# Mutating a minibinder against the sulfur carrier protein CysO

The target was the sulfur carrier protein CysO from Aminivibrio sp.

Target sequence: MEPLPGIPGRGFFAALEKRPFFGYHVSMIKVLFFATIRDYTREKETVAEGSGTVGDLLLELSDRYGGEFRDEAFDGDTISDRVIVLVNGRHIAHTGGAETRLSEGDTVAVFPIIGGG

Starting binder: QLSPAERRRLRASMSPEAQRLAEEALRRLRRRIGPDRLSRRTIDLVYEIPNILTPELARRAMRELAAQ

All structures and outcomes here were computed, so each verdict reflects a predicted interface and not a laboratory measurement.

## Helices 3 and 4 against the target's sheet

The first variant, I49R+A61I, scored below its parent, the starting binder. I49, on the binder's helix 3, had packed against the target's F34 and F111, while A61, on helix 4, only grazed the target's L86 and G89. The variant could not be placed on the target with confidence. A charge against two aromatic rings was a plausible cause, though the larger residue at 61 may have contributed.

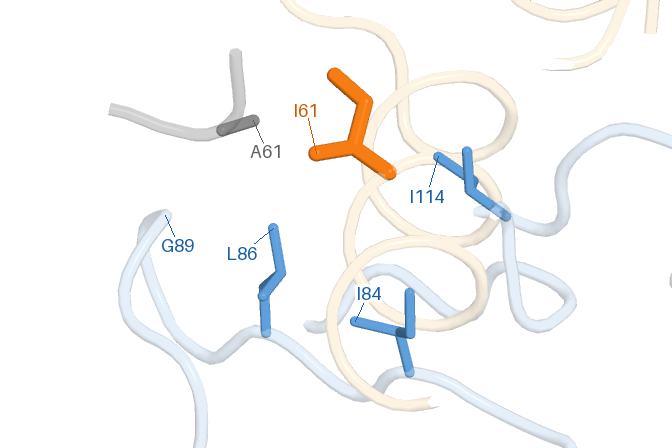
A61I laid onto the parent's pose near the target's I84, L86, G89 and I114, with the old side chain gray, the new one orange and target residues blue. These views use one predicted model apiece and draw its polar contacts as dashes; the text counts only contacts that most of the models share.

E64K also scored below the parent. The helix 4 glutamate had rested on the target's L86, R90 and H91 and hydrogen-bonded to the H91 backbone. With lysine, the model found no reliable binding mode, probably because a positive charge suited this arginine and histidine neighborhood poorly.

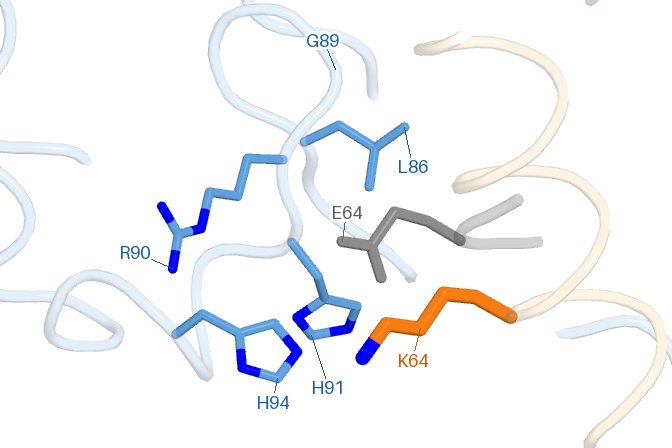
E64K beside the target's L86, R90, H91 and H94.

I49V+E64R came in below the parent, again with an uncertain pose. Arginine repeated the charge reversal at 64, and valine shortened the side chain facing the target's F34 and F111. Their effects could not be separated.

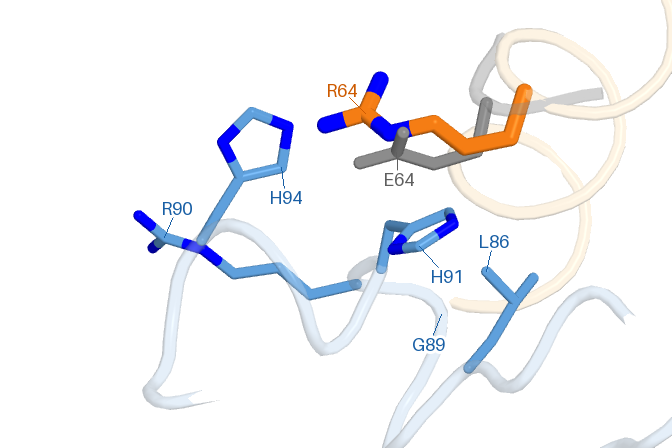
E64R beside the target's L86, R90, H91 and H94.

A61T scored above the parent and replaced it. Where alanine had hardly reached the target, threonine packed on its L86 and F111, suggesting that a little extra volume filled a gap over the sheet. The binder's E64 lost its hydrogen bond to the target's H91 backbone, so that particular bond appeared dispensable.

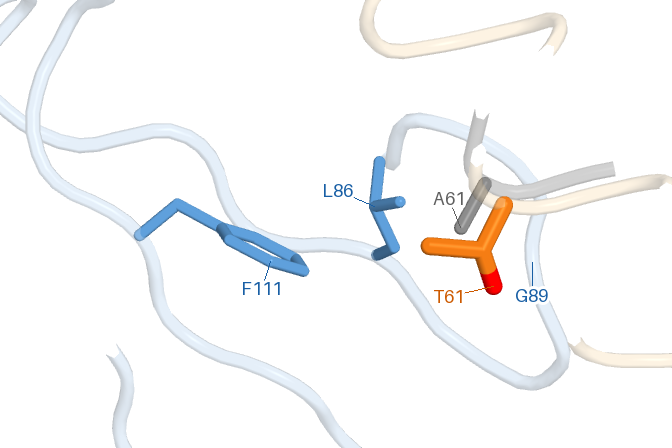
A61T with the target's L86, G89 and F111.

## The flanks of the sheet

I52E+L57M scored below the new parent. On helix 3, I52 had covered the target's L32 and F34; glutamate kept F34 and formed a salt bridge with the target's R38, but let go of L32. On helix 4, M57 met the target's N88 and T107 just as leucine had. Elsewhere, the binder's E64 gained the target's R90, while I33 and R41 lost their packing on the target's G115 and A35, respectively.

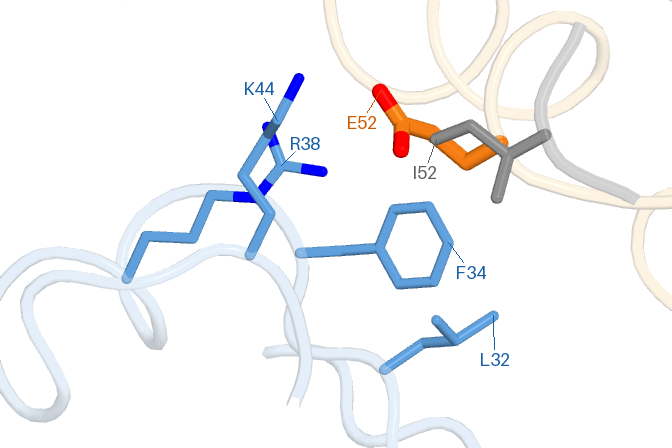
I52E with the target's L32, F34, R38 and K44.

For L57E+T61F, the result was far below the parent. The variant had no dependable pose, leaving the parent's packing on the target's N88 and T107, and on L86 and F111, unconfirmed. Phenylalanine may have overfilled the space that held threonine, or glutamate may have been a poor substitute for a packed leucine.

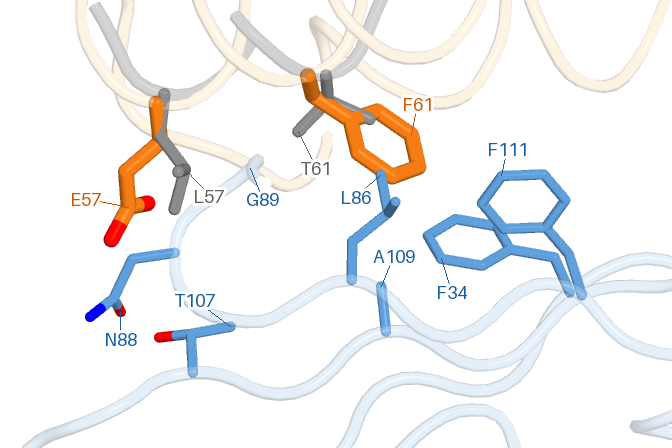
T61F and L57E near the target's L86, N88, T107 and F111.

L57M alone scored about level with the parent and was not kept. Methionine lay against the same target residues, N88 and T107, so either nonpolar side chain seemed adequate. That pointed to I52E as the cost in the earlier pair.

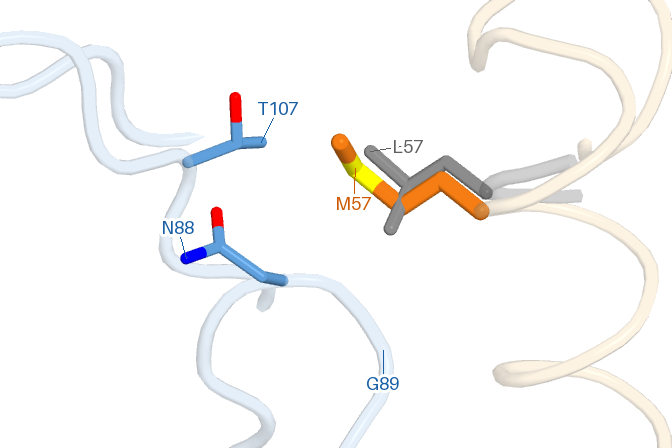
L57M with the target's N88, G89 and T107.

I52E alone scored below the parent. The glutamate retained the target's F34 and now formed salt bridges with both R38 and K44, but again abandoned L32. The binder's L45 picked up the target's I114, and R41 slipped off the target's A35. Exposed ion pairs, which compete with water, apparently did not repay the lost hydrophobic cover.

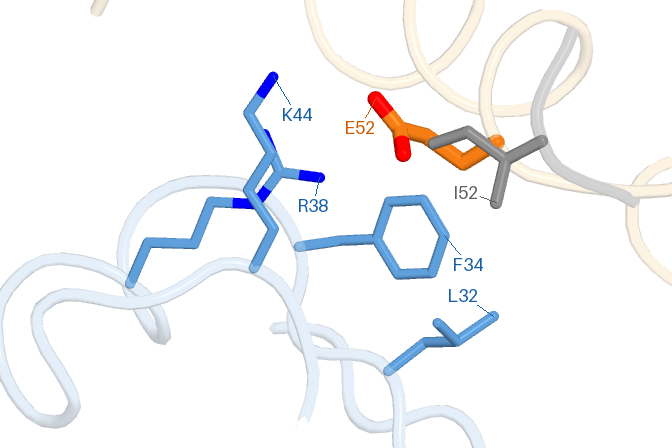
I52E among the target's L32, F34, R38 and K44.

## The aromatic patch and the surrounding loops

I49K+E64D fell far below the parent, with no convincing placement on the target. Lysine put a charge where I49 had met the target's F34 and F111. Aspartate kept the charge at 64 but shortened a side chain that, in this parent, packed on the target's L86 and H91 and hydrogen-bonded to H94. Either could have been responsible.

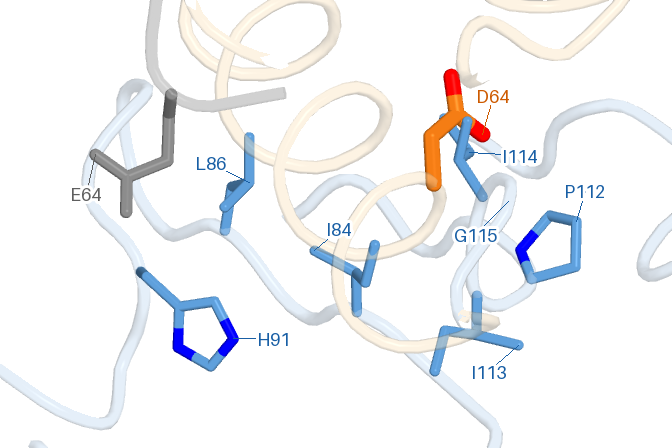
E64D laid onto the parent's pose near the target's I84, L86, H91 and I114.

R37Y+E64L likewise scored far below the parent, and its pose was unresolved. R37, in a binder loop, had only brushed the target's terminal G115, G116 and G117. Leucine at 64 could supply neither a negative charge nor the hydrogen bond to the target's H94, making it the likelier culprit, although the tyrosine was never tested alone.

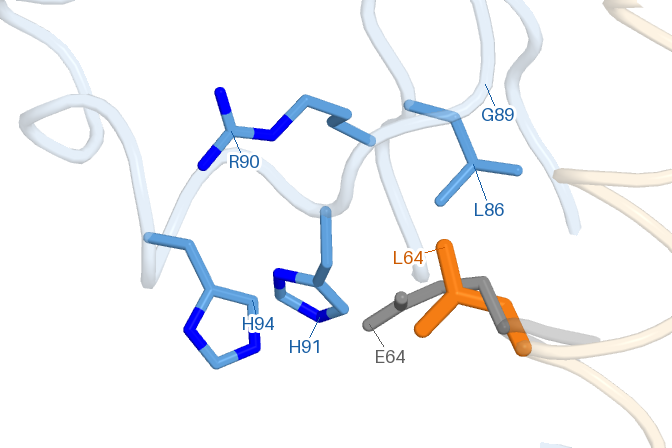
E64L beside the target's L86, R90, H91 and H94.

I33A+L53E scored below the parent. On helix 2, alanine gave up the packing of I33 on the target's G115 and made no steady contact of its own. In the loop after helix 3, E53 still lay on the target's L32, but brought a carboxylate to a nonpolar surface. Either change might account for the drop.

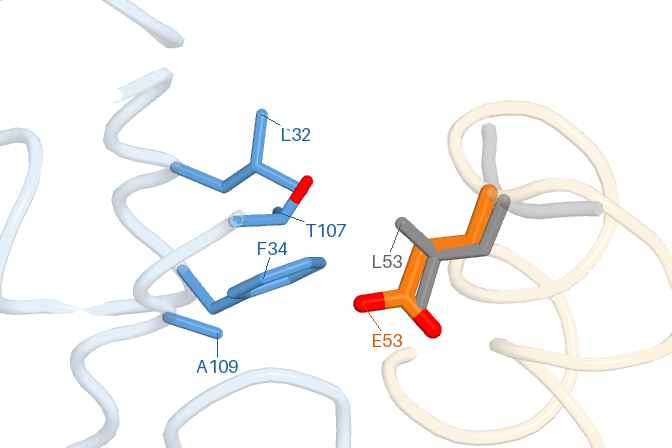
L53E with the target's L32, F34, T107 and A109.

Q68L scored about the same as the parent, which stayed in place. The binder's last residue kept its contact with the target's I84 and added H91. Nearby, E64 regained its bond to the target's H91 backbone, and the binder's L65 traded the target's I84 for L86. These rearrangements brought no net predicted benefit.

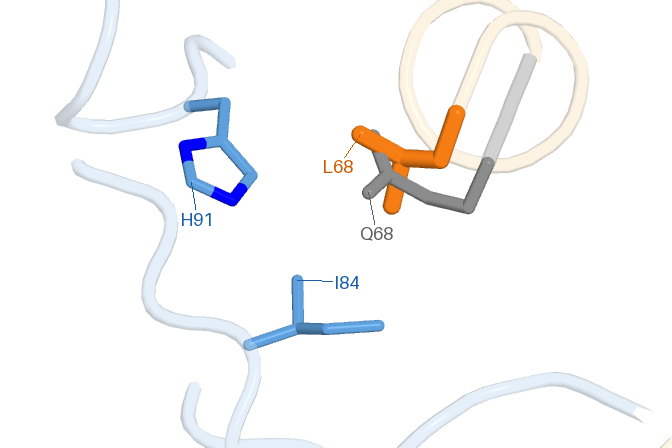
Q68L with the target's I84 and H91.

R41E+T61I landed far below the parent and could not be positioned reliably. R41, on helix 3, had packed on the target's A35 and T36 and formed a salt bridge with D39, which a glutamate would be expected to repel. Isoleucine also added bulk against the target's L86 and F111. It had now appeared at 61 in two poorer variants, but never by itself.

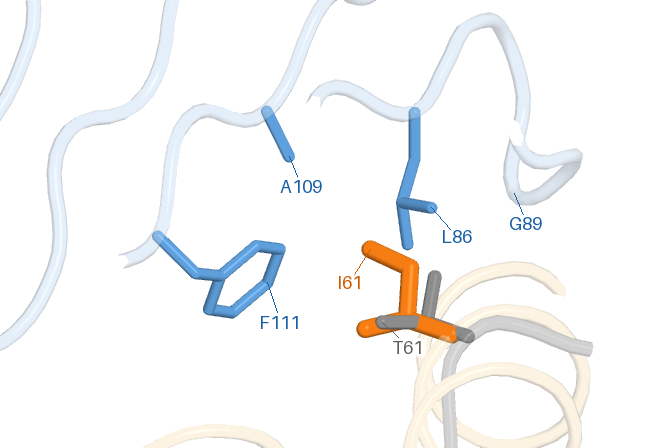
T61I near the target's L86, G89, A109 and F111.

## The target's tail and the polar rim

I33Q scored on a par with the parent and was set aside. Isoleucine had packed on the target's G115, whereas glutamine merely skimmed I114, G115 and G116. The contact with this glycine-rich, presumably flexible tail seemed to be worth little.

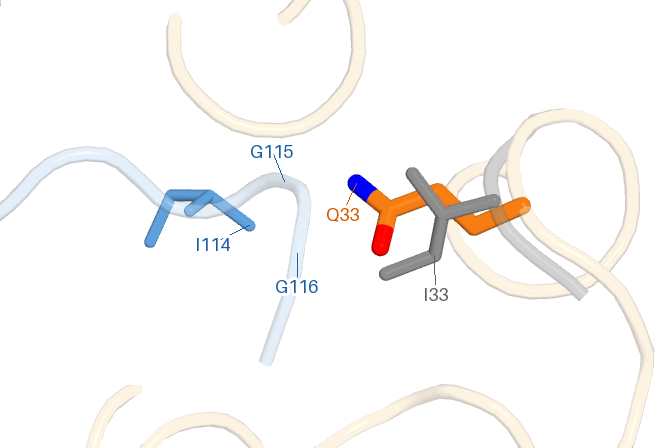
I33Q beside the target's I114, G115 and G116.

E48Q+R60Q scored far below the parent. E48, on helix 3, had formed a salt bridge with the target's R38, and R60, on helix 4, had hydrogen-bonded to the target's N88 backbone while lying on G89. With both neutralized, no trustworthy pose emerged. At least one of these polar contacts probably helped orient the binder.

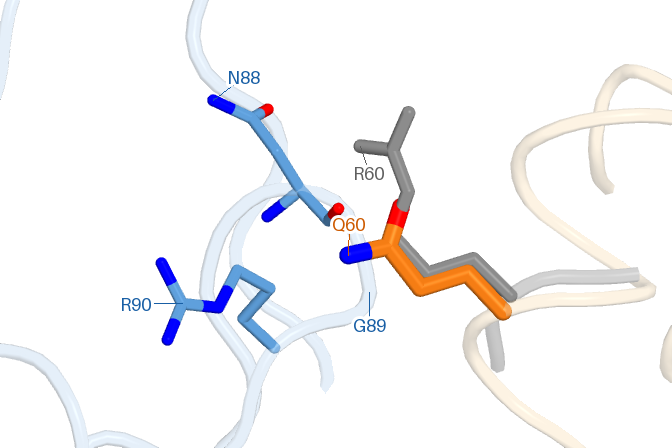
R60Q beside the target's N88, G89 and R90.

I33S+R37Q left the score essentially unchanged, and the parent stood. Serine traded packing on the target's G115 for a light touch on G115 and G116, and Q37 stayed as loosely associated with the terminal glycines as arginine had been. The binder's R32 gained a hydrogen bond to the target's I114 backbone. This tolerance suggested that L53E and E64L had been the costlier halves of their earlier pairs.

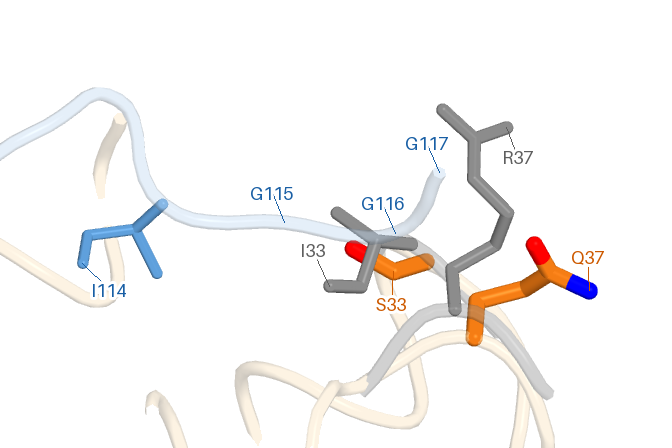
R37Q and I33S along the target's I114, G115, G116 and G117.

I33L+L45A scored above the parent and was carried forward. L33 packed on the target's I114 in place of G115, finding a real hydrophobic side chain to lean on. On helix 3, A45 kept the target's F34 but no longer reached F111 as leucine had. The smaller residue may have let the helix settle more comfortably, but neither mutation could be credited alone.

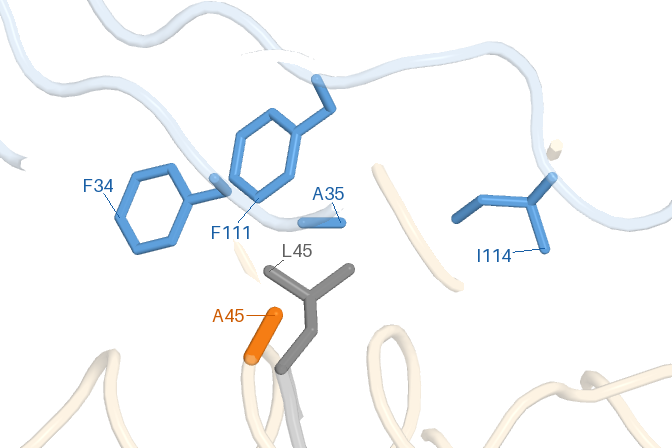
L45A with the target's F34, A35, F111 and I114.

## Around the target's L32, N88 and A35

L53M+L57M scored above that parent and succeeded it. L53 had touched only the target's L32, and M53 reached F34 as well. In this background L57 had packed only on the target's N88, and M57 restored the contact with T107. The longer, flexible side chains seemed to spread farther over the sheet. L57M had been neutral before, hinting at a role for M53, but the parent had changed since that test.

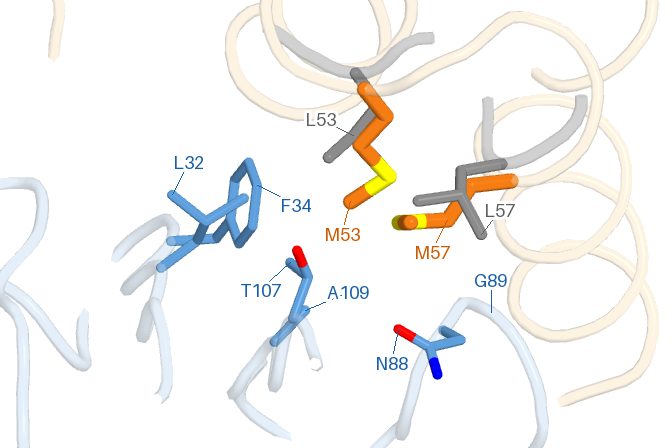
L57M and L53M with the target's L32, F34, N88 and T107.

R41N scored below the parent. Arginine had hydrogen-bonded to the target's A35 backbone, packed on A35 and T36, and paired with D39. Asparagine kept only the packing on A35. Together with the variant containing R41E, this suggested that the site rewarded a long, positively charged side chain.

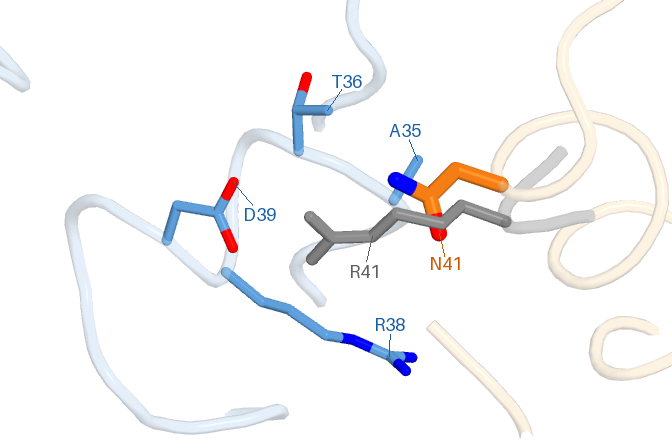
R41N with the target's A35, T36, R38 and D39.

## The interface as a whole

The best design carried I33L+L45A+L53M+L57M+A61T. It scored far above the starting binder and had a confidently predicted interface.

Final binder: QLSPAERRRLRASMSPEAQRLAEEALRRLRRRLGPDRLSRRTIDAVYEIPNIMTPEMARRTMRELAAQ

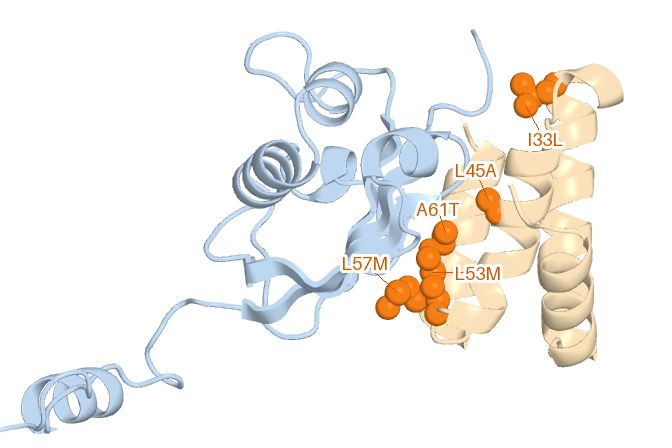
The final complex, with the target pale blue, the binder pale orange and the side chains that differ from the start as orange spheres.

The predictions favored nonpolar cover over the target's L32, F34, L86 and F111. Binder I49, I52 and M53 supplied much of it, with a small alanine at 45 and a compact threonine at 61. Methionine or leucine at 57 lay against the target's N88, while L33, T42 and L65 met the target's I114.

Around that core, the predictions favored long, charged binder residues: R41 facing the target's D39, E48 facing R38, R60 at the N88 backbone and E64 beside H91. R41 and E64 were each supported by a single mutation, E48 and R60 only as a pair. Binder positions 33, 37 and 68 tolerated some substitutions.

The predictions argued against charge on the hydrophobic patch, most clearly at binder position 52, where even new salt bridges did not compensate, and against a positive charge at 64. Variants with charges at 49, 53 or 57, or with isoleucine or phenylalanine at 61, also scored below their parents, although each carried a second mutation.